The starting design is a 72-residue minibinder directed at a DUF4192 family protein from Coriobacteriales.

Target sequence: MCLRGGLMISPELDELSCNLIGEALDVLAAGDLLGVVASVLDGQGNRVTCAFEDDGEDVCLEAAHKWVKDLATGARTEPQLGAPMGYAICYSGAVDTGDGFADALMCEFGDKDPRPDYSAFLLVQGTGESFSWSDPAPAGELPSLL

Starting binder: NEKEKEPRKIALSVISSFIEALLESGISKNGTVRVSLERNGKLLARLEIKFTVEYDENGEIEIDIDITVFPV

Computed backbone of the complex, before any changes:
Amino acid sequence: MCLRGGLMISPELDELSCNLIGEALDVLAAGDLLGVVASVLDGQGNRVTCAFEDDGEDVCLEAAHKWVKDLATGARTEPQLGAPMGYAICYSGAVDTGDGFADALMCEFGDKDPRPDYSAFLLVQGTGESFSWSDPAPAGELPSLL
Amino acid sequence: NEKEKEPRKIALSVISSFIEALLESGISKNGTVRVSLERNGKLLARLEIKFTVEYDENGEIEIDIDITVFPV
């Protein structure tokens, strides 16, 4: 994943996001259900990745958001994870292509930079040998979690 | 096992966030959280947490948690 237009993200956030996207794509390629996967990186190279699975995808995304926010504010601490410097969250969704909705992998990401957090999507199709995905495309700005 | 105590603490912290979200937003009775910890690209720990949230006869919450630690 690379910077596009006026979007500026650190190399560390780009790597975190791309690694999580790759992991999420592997799950989708296998035909498995992707819950909500969240990854948090500190300033010391430690990364914790959590996959939240349940019947309600909205509940899982809410849990991931709460986990990241609580780490950022100090309401939670994780052993072996220092202060968060970046996060990424991936989940299945759908985007309006103008011809209807297409399946997508959604990614939300941000760091401690005072700029907003960002959302991106990749169109996905098929499983196994027929699995394919698009390049990431921007989906907008989000309120900062960190 | 001393190597497993720190990953279990991470697992319990993450599950607490999940349970709070479930209680606020839905009525799900089961969930799974998978956790991995890496340092500089090296996998240090991997766990799976399965939990069940139930209400007893008095309407009070009961939570059962089962943690599996995987070799790395």
């Amino acid at each position: 994943m690379c910077l596009r237009g006026g979007l500026m993200i650190s190399p560390e956030l780009d790597e975190l996001s791309c690694n999580l996207i790759g992991e999420a794509l592997d799950v989708l390629a296998a035909g498995d259900l992707l819950g909500v996967v969240a990854s948090v990186l500190d300033g010391q190279g430690n990364r914790v990745t959590c996959a939240f699975e349940d019947d309600g995808e909205d509940v899982c995304l809410e849990a991931a958001h709460k986990w990241v926010k609580d780490l950022a504010t100090g309401a939670r601490t994780e052993p072996q994870l220092g202060a968060p410097m970046g996060y990424a969250i991936c989940y299945s969704g759908a985007v309006d292509t103008g011809d209807g909705f297409a399946d997508a992998l959604m990614c939300e990401f941000g760091d401690k930079d005072p700029r907003p957090d960002y959302s991106a999507f990749l169109l996905v199709q098929g499983t196994g040998e027929s699995f394919s995905w698009s390049d990431p495309a921007p989906a907008g700005e989000l309120p900062s979690l960190l | 096992n001393e190597k497993e105590k720190e990953p279990r603490k991470i697992a319990l912290s993450v599950i607490s966030s999940f349970i709070e979200a479930l209680l606020e937003s839905g009525i799900s009775k089961n969930g799974t959280v998978r956790v991995s910890l890496e340092r500089n690209g090296k996998l240090l720990a991997r766990l799976e947490i399965k939990f069940t949230v139930e209400y007893d006869e008095n309407g009070e919450i009961e939570i059962d948690i089962d943690i599996t630690v995987f070799p790395v």

The binder's first strand pairs with a target strand, making backbone hydrogen bonds from target Gly45 to Glu53. Its first helix lies alongside, with binder Phe18 against target Phe52, Cys60 and Ala63. All structures and binding changes described here come from a computational model, and none is measured.

## Round 1

Leu37Arg + Arg39Phe is best read as a large predicted downgrade from the start, and no reliable bound arrangement emerges. Leu37 had rested against target Gln80, and Arg39 had hydrogen-bonded to target Asn46. Either replacement could be responsible.

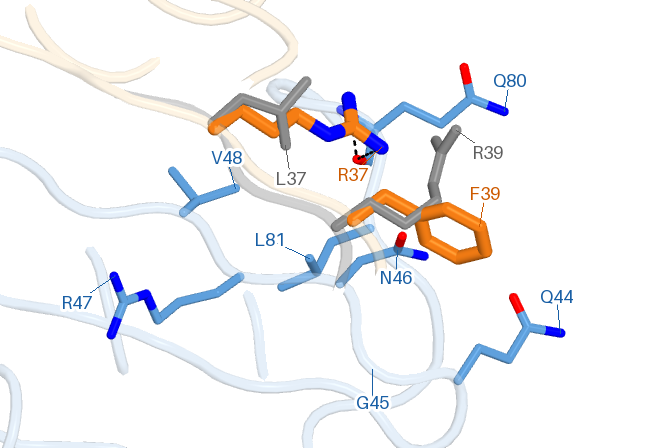
Leu37Arg + Arg39Phe near target Asn46 and Gln80, with old side chains gray, new ones orange and target residues blue. Each close-up shows one of several predicted models, with close polar atoms joined by dashes; the description keeps to bonds found in a majority of the models.

## Round 2

For Ser16Asn + Ala21Asp + Arg34Ala, predicted affinity falls sharply, again without a credible docking. Ser16 had hydrogen-bonded to target Arg76, and Arg34 had formed a salt bridge with target Glu53. Asp21 may also put charge where alanine met the nonpolar target Ala63.

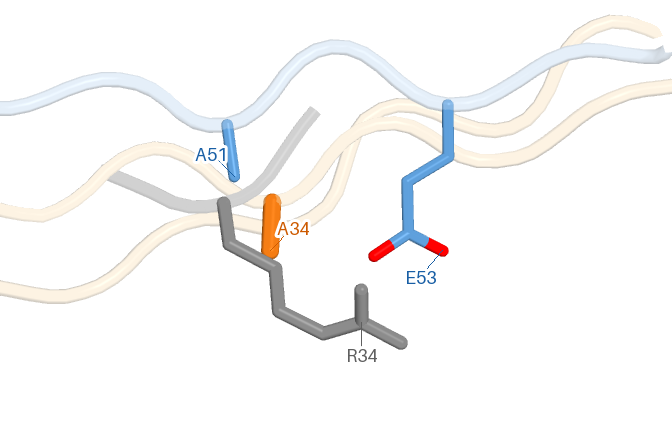
Arg34Ala beside target Ala51 and Glu53, overlaid on the earlier pose.

## Round 3

Much weaker binding is computed for Glu20Ile + Val35His. Ile20 gives up the salt bridge to target Arg76. His35 keeps valine's contact with target Cys50 and reaches Val48 and Glu78, but the binder shifts, perhaps to accommodate the larger, polar ring.

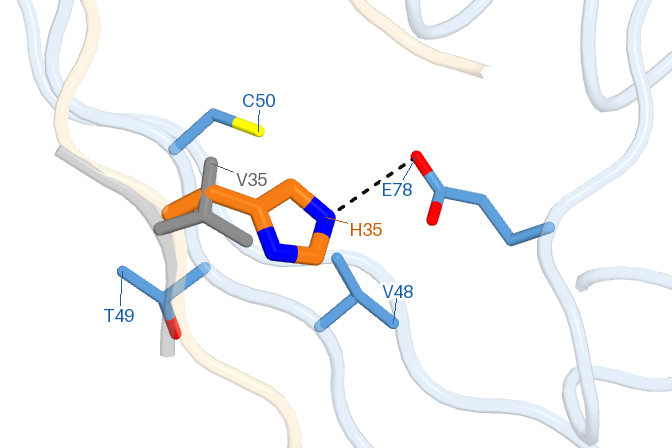
Val35His with target Val48, Cys50 and Glu78.

## Round 4

With Ser25Lys + Thr32Arg + Asn40Met installed, the design is predicted to bind better and becomes the current lead. Lys25 turns a hydrogen bond to target Glu62 into a salt bridge and lies against Val59. Arg32 adds a salt bridge to target Glu53, while Met40 preserves the backbone bond to Gly45. Positive charge plausibly suits this acidic region, though no substitution is isolated.

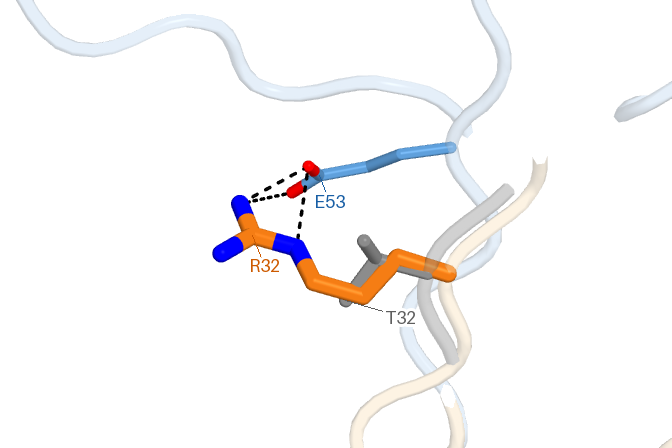
Thr32Arg beside target Glu53.

## Round 5

Once Val14Ala + Ser17Ala is introduced, the modelled interaction strengthens, and both are carried forward. Ala14 touches target Phe52 and Trp67, where valine touched Cys50 and Phe52. Ala17 keeps serine's contacts with target Lys66 and Trp67. Small side chains may let the helix settle closer, since binder Ile10 now reaches target Val48 and binder Ser13 hydrogen-bonds to target Trp67.

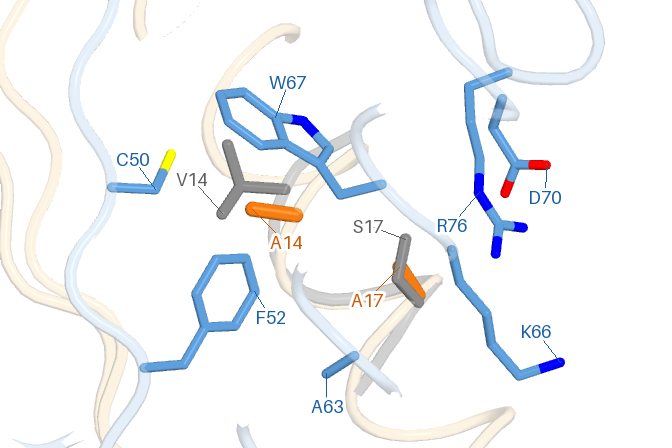
Val14Ala + Ser17Ala near target Phe52, Lys66 and Trp67.

## Round 6

Lys29His + Arg32Tyr + Met40Ser amounts to a predicted downgrade from the current lead. The backbone bonds at positions 32 and 40 survive, but the salt bridges to target Asp54 and Glu53 disappear, with His29 hydrogen-bonding to Asp55 instead. Removing both positive charges together may be the cost.

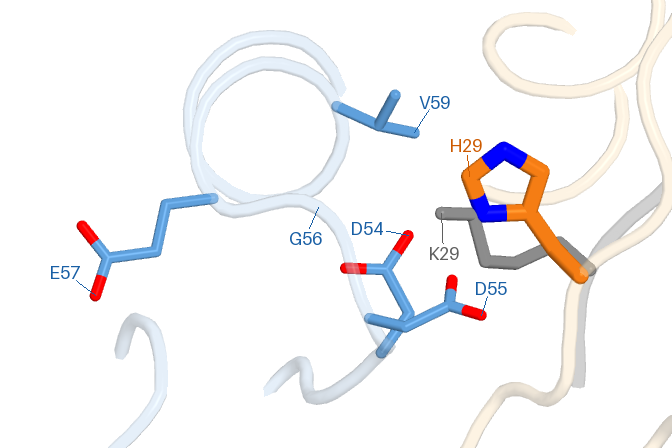
Lys29His beside target Asp54 and Asp55.

## Round 7

For Glu6Phe + Ile10Asp + Ser13Pro, predicted affinity diminishes. Position 6 loses touch with target Gln80, Asp10 abandons Val48, and Pro13 cannot keep the hydrogen bond to Trp67. Aspartate is a poor partner for a nonpolar surface, and proline may distort the helix.

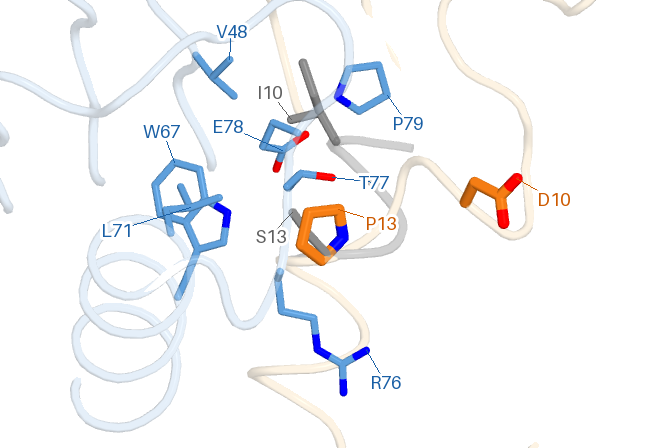
Ile10Asp + Ser13Pro near target Val48, Trp67 and Arg76.

## Round 8

The calculation gives weaker binding for Phe18His + Ala21Thr + Arg39Leu. His18 gains a hydrogen bond to target Asp54 but leaves Val59 and Cys60, suggesting that a polar ring fills this site less well. Thr21 adds contact with target Val59, and Leu39 touches Asn46 without hydrogen-bonding.

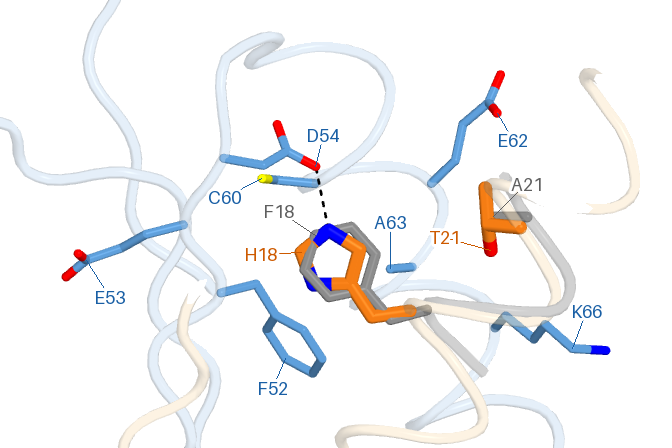
Phe18His + Ala21Thr near target Phe52, Asp54 and Ala63.

## Round 9

Carrying Ala17Val + Lys25Val, the design is expected to be a far poorer binder. Val25 still touches target Val59 but loses the Glu62 salt bridge. Val17 trades target Lys66 for Arg76 as the binder moves, possibly because its branched side chain crowds Trp67.

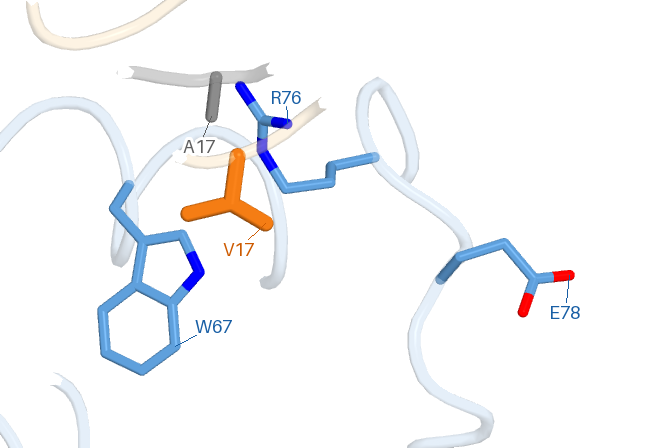
Ala17Val near target Trp67 and Arg76, with the old binder overlaid on the new pose.

## Round 10

Introducing Ser13Met + Ala21Val + Arg32Ser strengthens the predicted interaction, making this the current lead. Met13 exchanges the hydrogen bond to target Trp67 for packing against Asp70 and Leu71, and Val21 moves from Ala63 to Val59 and Glu62. Ser32 retains only the backbone bond to target Glu53. Added nonpolar contact may outweigh the lost salt bridge, which is evidently dispensable here.

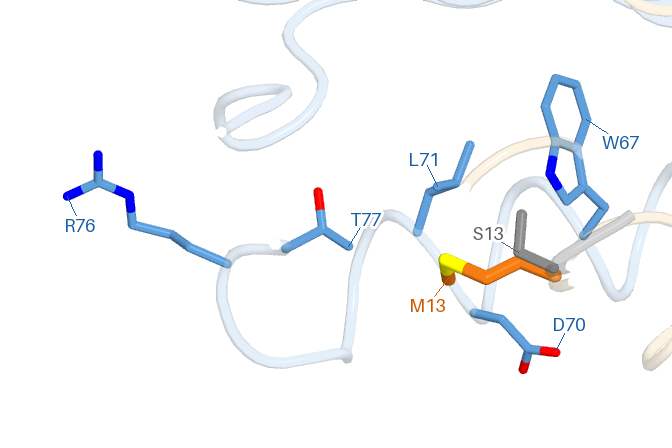
Ser13Met with target Trp67, Asp70 and Leu71.

## Round 11

Arg34Ile + Arg39Ala is a large predicted downgrade, leaving no dependable model of the complex. The arginines had supplied a salt bridge to target Glu53 and a hydrogen bond to Asn46, and neither nonpolar side chain can offer these.

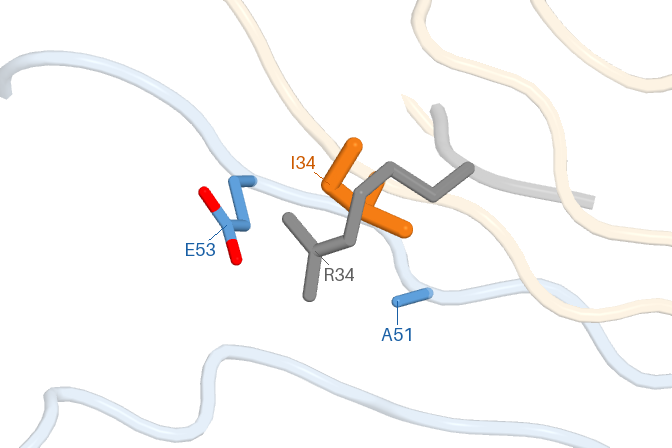
Arg34Ile beside target Ala51 and Glu53, overlaid on the earlier pose.

## Round 12

For Phe18Leu + Gly31Ala + Leu47Met, predicted affinity drops below the current lead's. Leu18 holds only target Phe52 and Ala63 from the broad patch that phenylalanine covered. Ala31 rests on target Asp54, which glycine merely grazed, and binder position 47 makes no lasting contact either way.

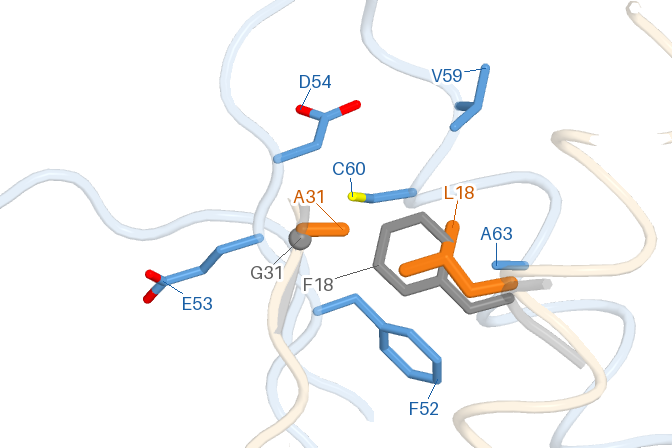
Phe18Leu + Gly31Ala near target Phe52, Asp54 and Ala63.

## Round 13

Weaker binding is computed for Glu2Pro + Phe18Leu + Gly31Ala. Position 2 stays off the interface, and Ala31 again meets target Asp54. Leu18 keeps target Phe52, Cys60 and Ala63 but misses Glu53, Asp54 and Val59. Either recurring substitution could explain the loss.

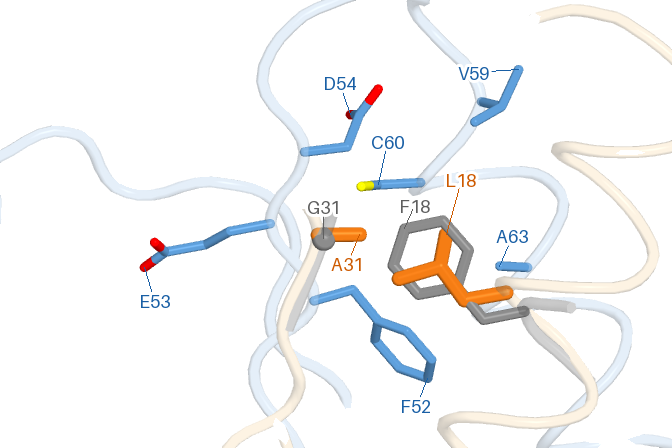
Phe18Leu + Gly31Ala with target Phe52, Val59 and Cys60.

## Round 14

With Lys29Asn + Arg34His + Arg39Gln, the design is predicted to bind about equally well, and the current lead stands. Asn29 replaces the salt bridge to target Asp55 with hydrogen bonds to Asp54 and the loop backbone. His34 keeps the backbone bond to target Ala51, and Gln39 still hydrogen-bonds to Asn46. Since the Glu53 salt bridge is lost here too, its absence alone is unlikely to explain rounds 2 and 11.

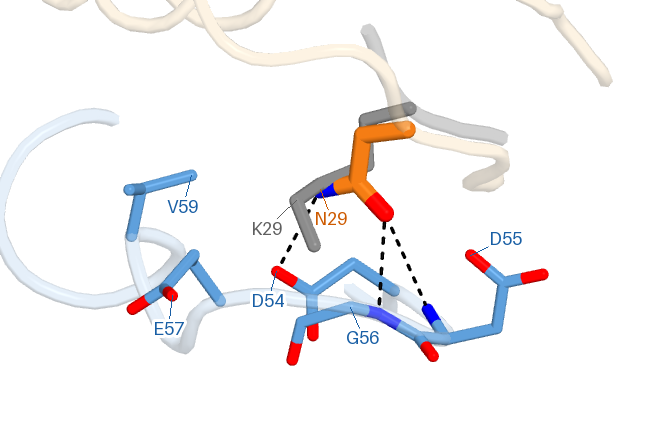
Lys29Asn beside target Asp54, Asp55 and Gly56.

## Round 15

Once Phe18Leu + Arg39Leu is introduced, the modelled interaction weakens. Leu39 gives up the hydrogen bond to target Asn46, and Leu18 loses Glu53, Asp54 and Cys60. Predicted binding now falls without Gly31Ala, which points toward Phe18Leu as the common cause, although it is never tested alone.

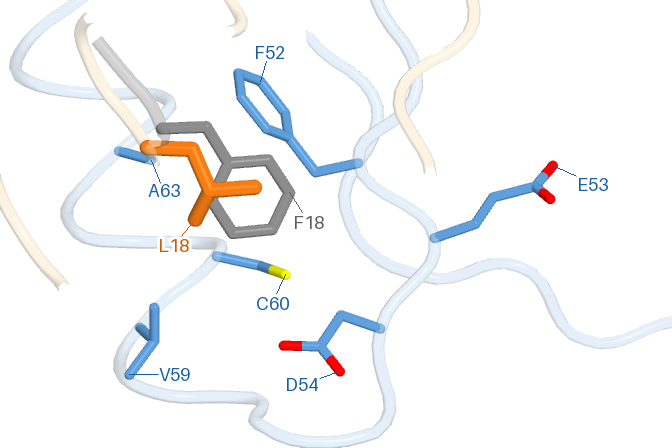
Phe18Leu with target Phe52, Val59 and Ala63.

## Round 16

Ile10Leu + Lys29Gly + Asn30Thr is roughly neutral for predicted binding and is not retained. Leu10 keeps target Val48 and Leu81 and adds Thr77 and Gln80. Gly29 loses the salt bridge to target Asp55, while Thr30 preserves the backbone bond to it. New packing by binder Leu22 and Ile27 on target Glu57 may compensate.

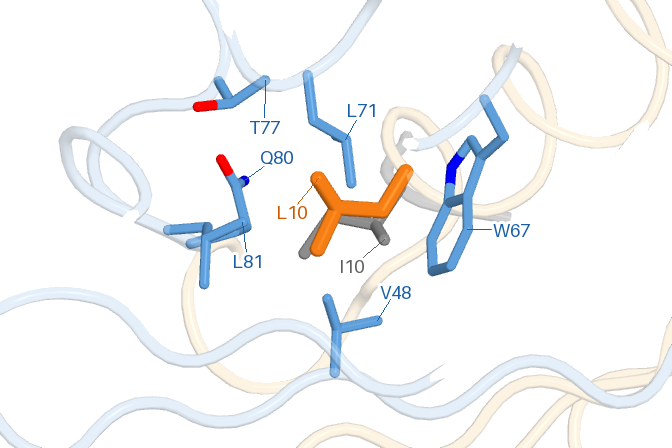
Ile10Leu with target Val48, Trp67 and Leu81.

## Round 17

For Ala14Lys + Arg34Gln + Ser36Ala, predicted affinity falls steeply, and the binder cannot be placed reliably. Positions 34 and 36 had made backbone bonds to target Ala51 and Thr49, which the new residues could in principle keep. The likelier cause is Lys14, a long, charged side chain where alanine fitted against target Phe52 and Trp67.

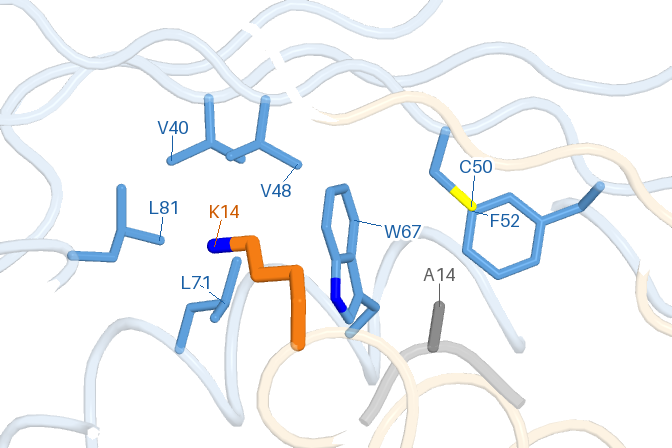
Ala14Lys near target Phe52 and Trp67, overlaid on the earlier pose.

## The final design

The best design is that of round 10, predicted to bind far better than the start, with a confidently modelled interface. It differs from the start by Ser13Met + Val14Ala + Ser17Ala + Ala21Val + Ser25Lys + Thr32Ser + Asn40Met.

Final binder: NEKEKEPRKIALMAISAFIEVLLEKGISKNGSVRVSLERMGKLLARLEIKFTVEYDENGEIEIDIDITVFPV

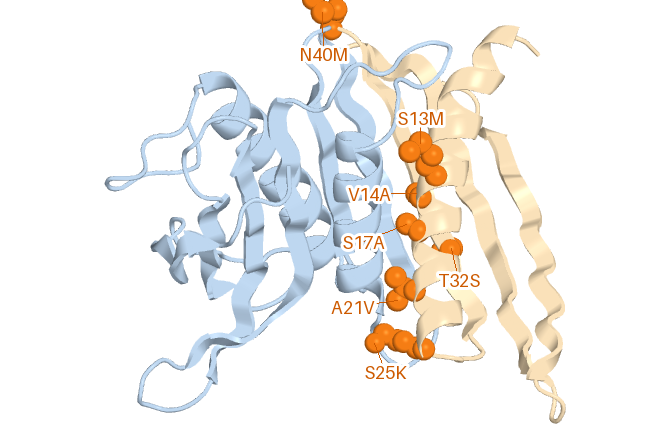
The final complex, with the target pale blue, the binder pale orange and side chains that differ from the start as orange spheres.

The predictions favor a largely nonpolar helix face beside a paired strand, although grouped substitutions make each preference an inference. On the binder's helix, they favor phenylalanine at 18 across target Phe52, Val59, Cys60 and Ala63, and alanines at 14 and 17 against target Trp67. Isoleucine or leucine at 10, methionine at 13 and valine at 21 extend the packing, and lysine at 25 complements target Glu62.

Along the strand, the favored designs keep backbone pairing from target Gly45 to Asp55, valine at 35 against target Cys50, and a hydrogen-bonding side chain at 39 for target Asn46. Positive charges at 29, 32 and 34 suit the acidic target edge, but each can be given up in some combination. The predictions argue against bulk at 14 and 17, a smaller or more polar residue at 18, proline at 13, and charge at the nonpolar positions 10, 21 and 37.